Fitting a helical minibinder to RsfS

The binding site on ribosomal silencing factor RsfS from Chitinophagaceae poses a mixed chemical problem. Aromatic and aliphatic side chains lie beside acidic ones, so a binder has to cover greasy surface without stranding polar groups away from water.

Target sequence: MHKKETKKNKQQLLCDVIADAISEKKGEDILQIDLGEVLETVTDYFIICHAKSNTQVKAIAENIIEKVKQDTDQNPIYKEGLTAANWILIDYFDVVVHIFQKDARDFYQLEDLWGDQNTVRLNK

Starting binder, 74 residues: MSVEEMFKEALEEIDEEIAEEILEKFRELVETGSKEAFREVYDLIHEKVAEIDEEGPISNLLRTLVWQAYQRSQ

Computed backbone of the complex, before any changes:
């Protein structure tokens, strides 16, 4: 294996680890949004999912942080919303994860800000 | 509704002085499309809104809209 993957491949690996961590805790309707190629200091992907309860949202967020640390040795730059867990944001610089309680996802409809052509659904 | 309109509506949830400071930086981002303007407003929201928005939804929304504005300015 190349000692270092291309930037795009490395970011996709991070997204895969995150998506697997979400699935382990039964996160629902996992979307990956490709924000397009931008100059090196900005986020390239959003990952969006939801769960039915605030407890499950928090469990998903904690599992993401644990698995990303284990598999890639990365810590988030920012993590917000963990107390109430209606909407948790985990910022890994290249990838930003949004974990919603279902009612909050329906209210904000965050993914509607981007077109379908940039969006990939990751779970069934 | 435009990203700027959504941004202004979300700012109605916070203190007027903080909101005006953030809006000024957001407009600089829209006008310039620069990484520096993006970083300034993104971090300002974390500093000024996340600390007082204990549950995070307003801060999260504002920063997400900053991402959208930045992407569209490219």
């Amino acid at each position: 294996m190349h000692k270092k993957e291309t930037k795009k491949n490395k970011q996709q690996l991070l997204c895969d680890v995150i998506a697997d961590a979400i699935s382990e805790k039964k996160g629902e309707d996992i979307l990956q949004i490709d924000l397009g190629e931008v100059l090196e200091t900005v986020t390239d992907y959003f990952i969006i999912c939801h769960a039915k309860s605030n407890t499950q949202v928090k469990a998903i967020a904690e599992n993401i942080i644990e698995k990303v640390k284990q598999d890639t040795d990365q810590n988030p730059i920012y993590k917000e919303g963990l107390t109430a867990a209606n909407w948790i944001l985990i910022d890994y610089f290249d990838v930003v994860v949004h974990i919603f309680q279902k009612d909050a996802r329906d209210f904000y409809q965050l993914e509607d800000l981007w077109g379908d052509q940039n969006t990939v659904r990751l779970n069934k | 509704m435009s990203v700027e309109e959504m941004f202004k509506e979300a700012l109605e949830e916070i203190d007027e002085e903080i909101a005006e400071e953030i809006l000024e930086k957001f407009r600089e981002l829209v006008e310039t499309g620069s990484k520096e303007a993006f970083r300034e407003v993104y971090d300002l929201i974390h500093e000024k809104v996340a600390e007082i928005d204990e549950e995070g939804p307003i801060s999260n929304l504002l920063r997400t809209l900053v991402w959208q504005a930045y992407q569209r300015s490219q």

Every structure and binding outcome here is a prediction drawn from a model of the interface, not a measurement. Each mutant is made from, and compared with, the best design so far.

1. Binder Q71, in helix 4, touches target L35 and hydrogen-bonds to target W114. Will Q71I let the binder engage the target more strongly? Result: No, less strongly, by prediction. Isoleucine keeps the L35 contact but cannot hydrogen-bond, and binder F38 leaves target V42. This spot may prefer a polar side chain.

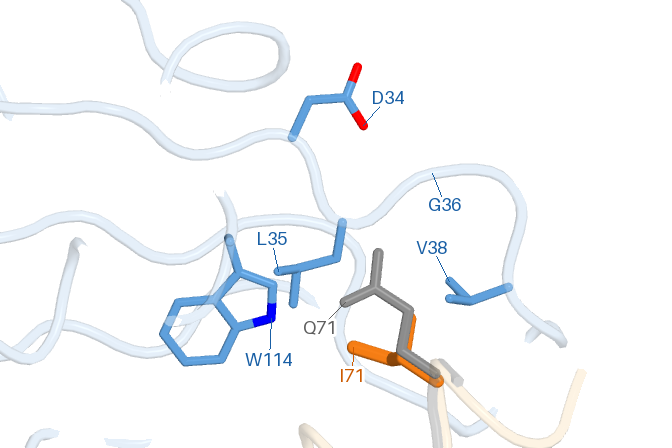
Q71I near target L35 and W114, with the old side chain gray, the new one orange and target residues blue. Only one of the repeated predictions is pictured each time, with dashes for its possible hydrogen bonds; the discussion ignores those that don't recur across predictions.

2. Q71E puts an acid in place of the same amide. Is binding increased, decreased or unchanged? Result: Decreased, in the model. Glutamate still bonds to target W114 and trades target L35 for V38, while binder E55 loses target A84. That bond is apparently not enough, and the charge may be unwelcome.

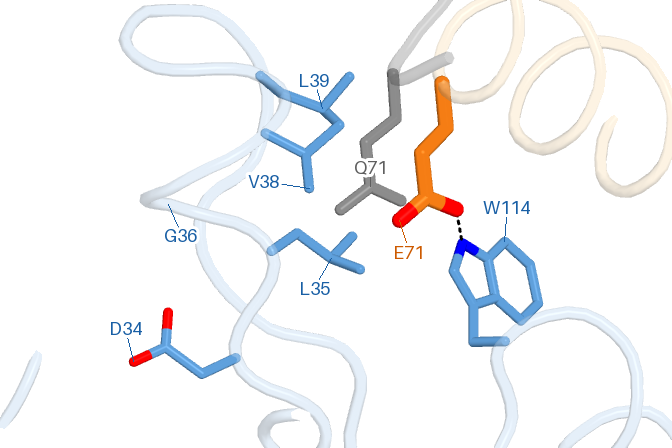
Q71E near target L35, V38 and W114.

3. Binder F38, in helix 3, rests on target V42. Binder N60, in helix 4, hydrogen-bonds to the target's W87 backbone and touches its W87 and L89. True or false: F38K/N60G binds less tightly than the best design so far. Result: True, predicted binding is far weaker. No reliable complex emerges. Losing either set of contacts could be responsible, as could glycine loosening the helix.

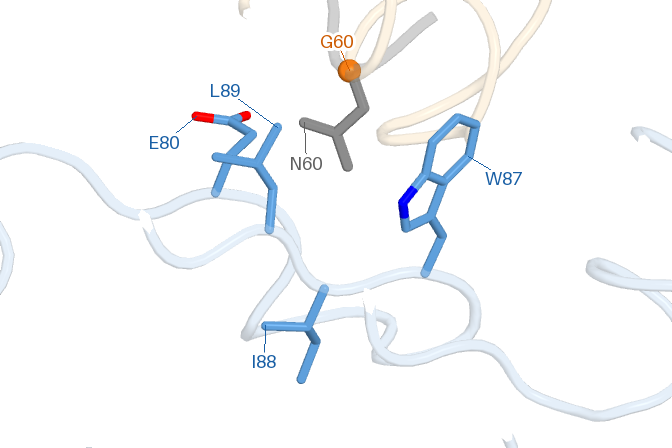
N60G near target W87 and L89.

4. In helix 4, binder P57 grazes target W87 and Y108, while binder W67 covers target V42, T43 and F46. True or false: P57D/W67V strengthens binding. Result: True, modeled binding improves, and both substitutions are kept. Aspartate lies against target W87 and Y108 and hydrogen-bonds to target N86 and Y108. Valine retains only target F46. The new contacts may outweigh those lost, though neither substitution is tested alone.

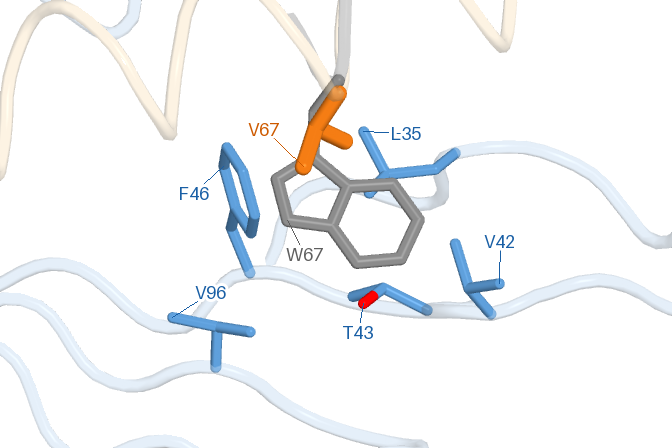
W67V near target V42, T43 and F46.

5. Binder I22, in helix 2, makes no lasting target contact, and binder Q68, in helix 4, leans on target W114. In which direction does I22V/Q68R push binding? Result: Upward, by prediction, and both carry forward. Arginine keeps W114 and hydrogen-bonds to the backbone of target L113, while valine stays off the interface. That bond is a plausible cause, but an effect of valine cannot be excluded.

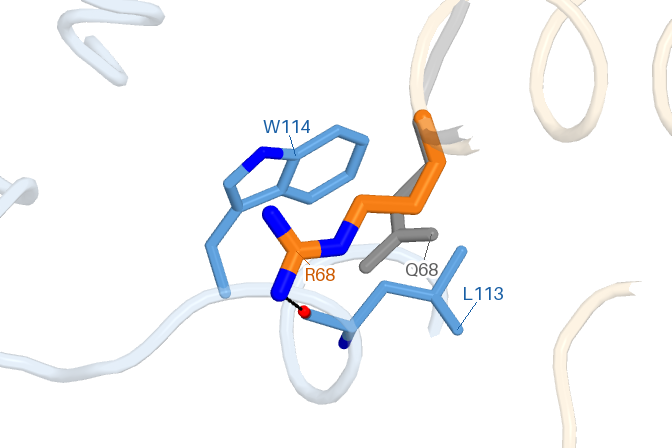
Q68R near target L113 and W114.

6. Binder K35, in helix 3, touches target E40 and V42, and binder T64, in helix 4, meets target F46 and L110. Will K35M/T64I let the binder engage more strongly? Result: No, much less strongly in the model. Methionine keeps only V42, while isoleucine adds target W87, H98 and W114. The extra contacts do not explain the drop, which might reflect crowding or the loss of lysine's charge beside E40.

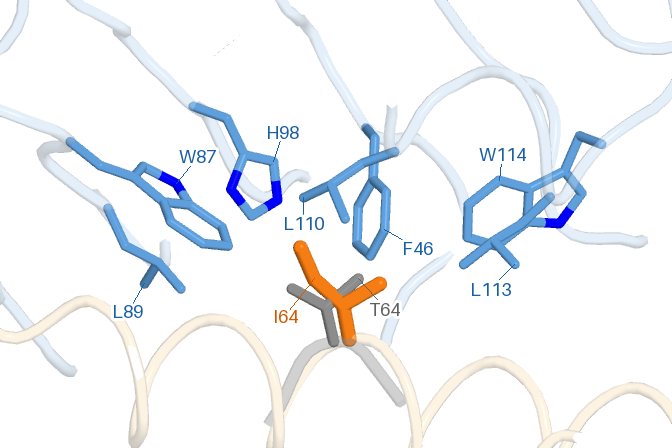
T64I among target F46, W87, H98, L110 and W114.

7. F38W enlarges the binder ring that sits on target V42. Is binding increased, decreased or unchanged? Result: Predicted binding is decreased. Tryptophan still reaches only V42, so its added bulk seems to find nothing useful to cover.

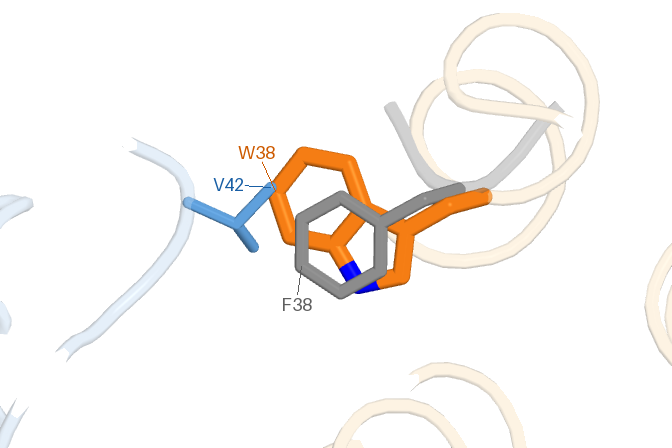
F38W beside target V42.

8. F38Y instead adds a hydroxyl to the ring on target V42. True or false: this mutant binds less tightly. Result: False; computed binding is roughly equal, and phenylalanine stays. Tyrosine makes the same contact, suggesting that a single ring fits with or without a hydroxyl.

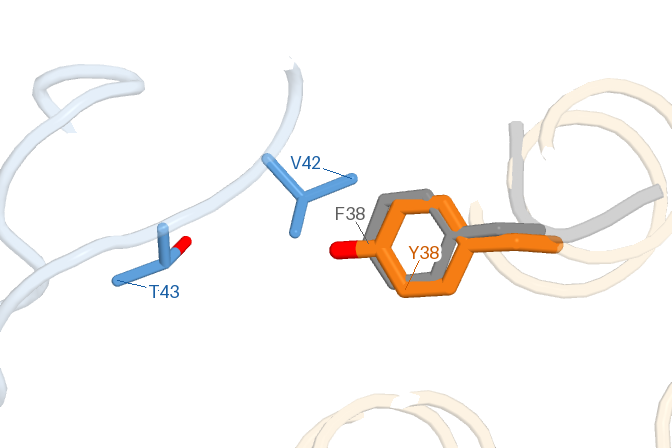
F38Y beside target V42 and T43.

9. Binder Q71 now touches target L35 and hydrogen-bonds to its backbone and to target W114. True or false: Q71N strengthens binding. Result: False; predicted binding is essentially unchanged, so glutamine remains. Asparagine loses both bonds and touches target V38, while binder K35 bonds to the target's T41 backbone and binder R68 meets target L113. These gains may compensate, or a neutral amide may matter more than its particular bonds.

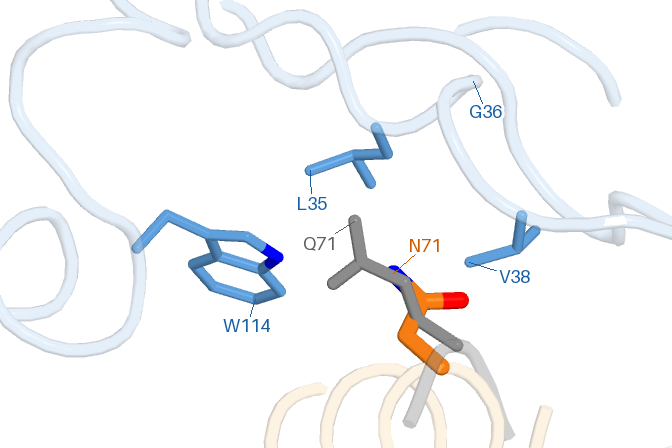
Q71N near target L35, V38 and W114.

10. Binder E24, in helix 2, has no regular target partner, whereas binder N60 holds the backbone of target W87. Which way does E24D/N60L push binding? Result: Sharply downward, by prediction. The model cannot place the binder with confidence. Leucine's inability to make the backbone bond is the likelier cause, though the pair leaves this unproven.

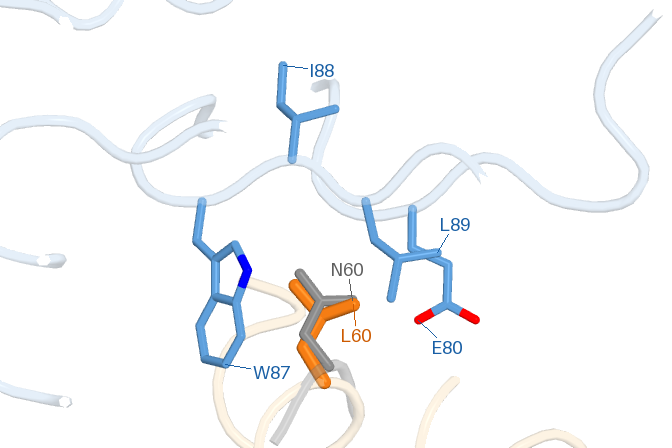
N60L near target W87 and L89.

11. In helix 3, binder Y42 and H46 both touch target Y78, and they hydrogen-bond to target D91 and E80, respectively. Will Y42L/H46L let the binder engage more strongly? Result: No, far less strongly, as modeled. Both bonds vanish, and binder L42 only brushes target V42, although binder L46 keeps Y78. Binder D43 loses its bond to Y78, and binder R63 shifts its salt bridge from E80 to D91. Leucines seem a poor match for this polar network.

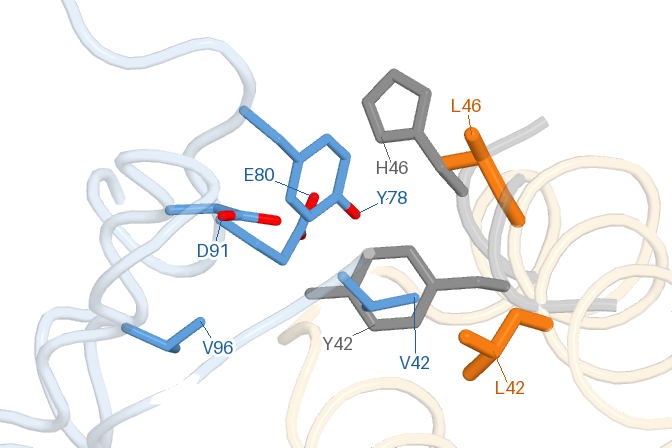
Y42L/H46L near target Y78, E80 and D91.

12. Binder D43, in helix 3, hydrogen-bonds to target Y78, as binder D57 does to target N86 and Y108. Does D43H/D57E leave binding increased, decreased or unchanged? Result: Greatly decreased, by prediction. With no trustworthy arrangement of the chains, contacts cannot explain it. Either larger side chain might upset the local fit.

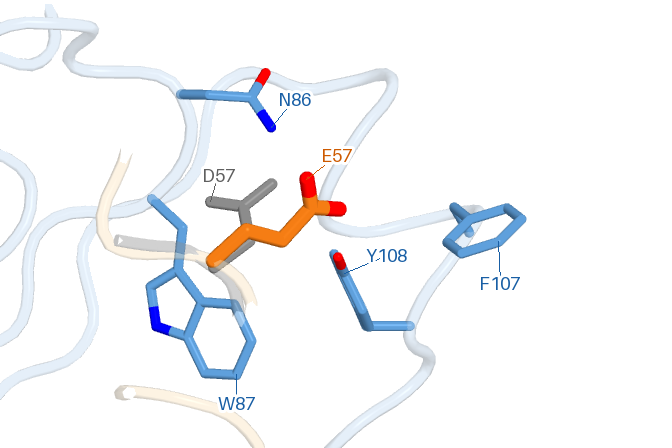
D57E, laid onto the earlier design's pose, near target N86, W87 and Y108.

13. Y42I changes only the binder tyrosine that spans target Y78 and D91. True or false: this mutant binds less tightly. Result: True, it is expected to bind far less tightly. Isoleucine scarcely reaches Y78 and loses D91, although binder K35 picks up target T41. This isolates Y42 as important, probably for its reach and its hydroxyl.

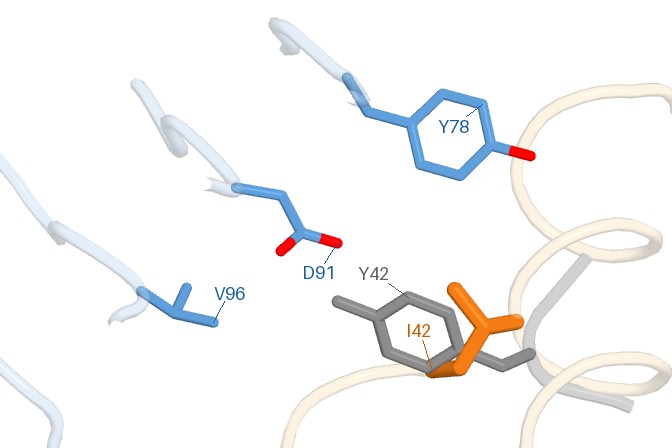
Y42I near target Y78, D91 and V96.

14. Binder Y42 bonds to target D91, and binder L61, in helix 4, lies against target W87. True or false: Y42F/L61A strengthens binding. Result: False; modeled binding gets much weaker. The binder's placement becomes uncertain. Phenylalanine lacks the hydroxyl and alanine offers little surface to W87, so either could be at fault.

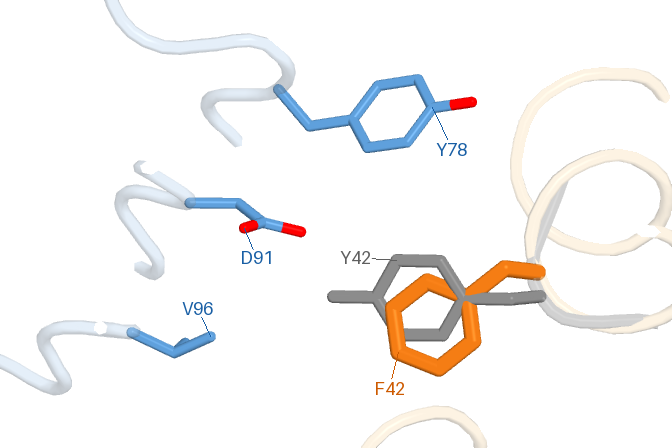
Y42F, laid onto the earlier design's pose, near target Y78 and D91.

15. Binder D57 touches target W87 and Y108 and bonds to target N86 and Y108. Binder R72, in helix 4, has no persistent target contact. In which direction does D57L/R72E push binding? Result: Upward in the model, and both are kept. Leucine gives up the bonds but still touches both rings, glutamate stays off the interface, and binder R68 loses its bond to target L113. A nonpolar neighbor may suit those rings better, though the charge reversal at binder position 72 could contribute.

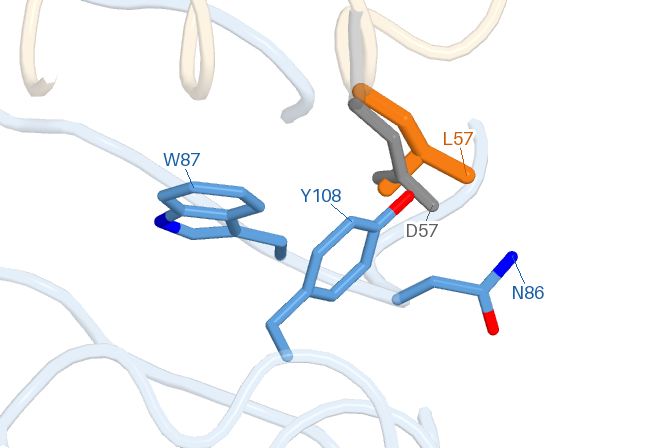
D57L near target N86, W87 and Y108.

16. Binder R63, in helix 4, touches target Y78 and forms a salt bridge with target E80. Will R63Y let the binder engage more strongly? Result: Yes, more strongly by prediction, and it is kept. Tyrosine touches both residues, hydrogen-bonds to E80 and adds target L89, while binder L57 loses target Y108. The ring probably covers more nonpolar surface while still giving the acid a partner.

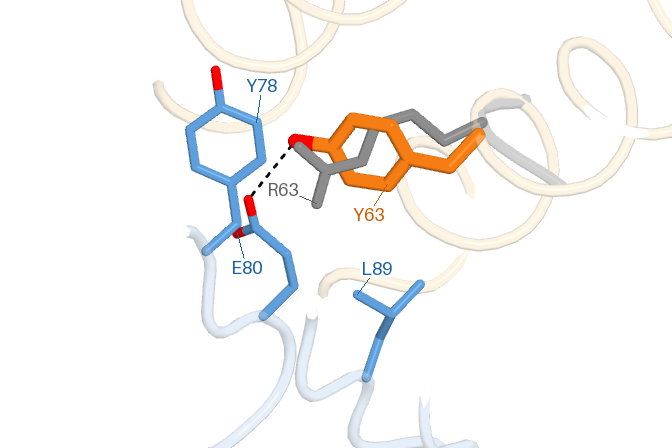
R63Y near target Y78, E80 and L89.

17. Binder F38 covers target V42, and binder T64 now nestles against target F46, L110 and W114. Is binding increased, decreased or unchanged by F38G/T64W? Result: Computed binding is greatly decreased. Glycine hardly meets V42, while tryptophan adds target I48, H98 and E111. Binder K35 and R39 move onto V42, and R39 pairs with target D91. However, binder Y42 loses target Y78 and its bond to D91, and binder R68 leaves W114. The large ring may force the interface to shift, though losing F38 could also hurt.

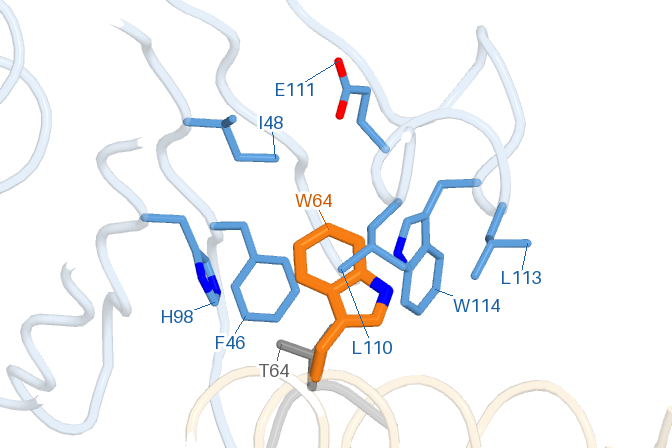
T64W among target F46, I48, H98, L110 and W114.

The best design overall is mutant 16, which carries I22V/P57L/R63Y/W67V/Q68R/R72E and is predicted to bind far better than the start, with a confidently modeled interface.

Final sequence: MSVEEMFKEALEEIDEEIAEEVLEKFRELVETGSKEAFREVYDLIHEKVAEIDEEGLISNLLYTLVVRAYQESQ

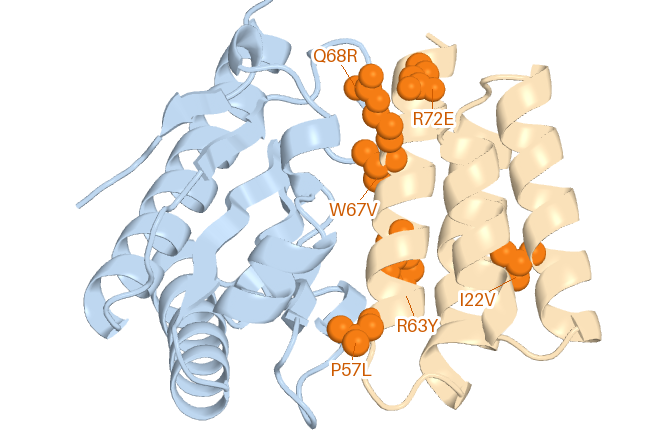
The final complex, with the target pale blue, the binder pale orange and side chains that differ from the start as orange spheres.

On binder helix 3, the predictions favor a single aromatic ring at 38 over target V42 and, most clearly, tyrosine at 42 between target Y78 and D91. On helix 4, they favor tyrosine at 63 against target Y78, E80 and L89, and a neutral amide at 71.

Paired substitutions give less direct support for the rest: polar D43 and H46 beside target Y78, leucines at 57 and 61 on target W87, N60 bonded to that residue's backbone, compact T64 and V67 against target F46, and R68 beside target L113 and W114. The predictions disfavor aliphatic residues at binder position 42, tryptophan at 38, and isoleucine or glutamate at 71, and probably also added bulk at 64 or loss of the amide at 60.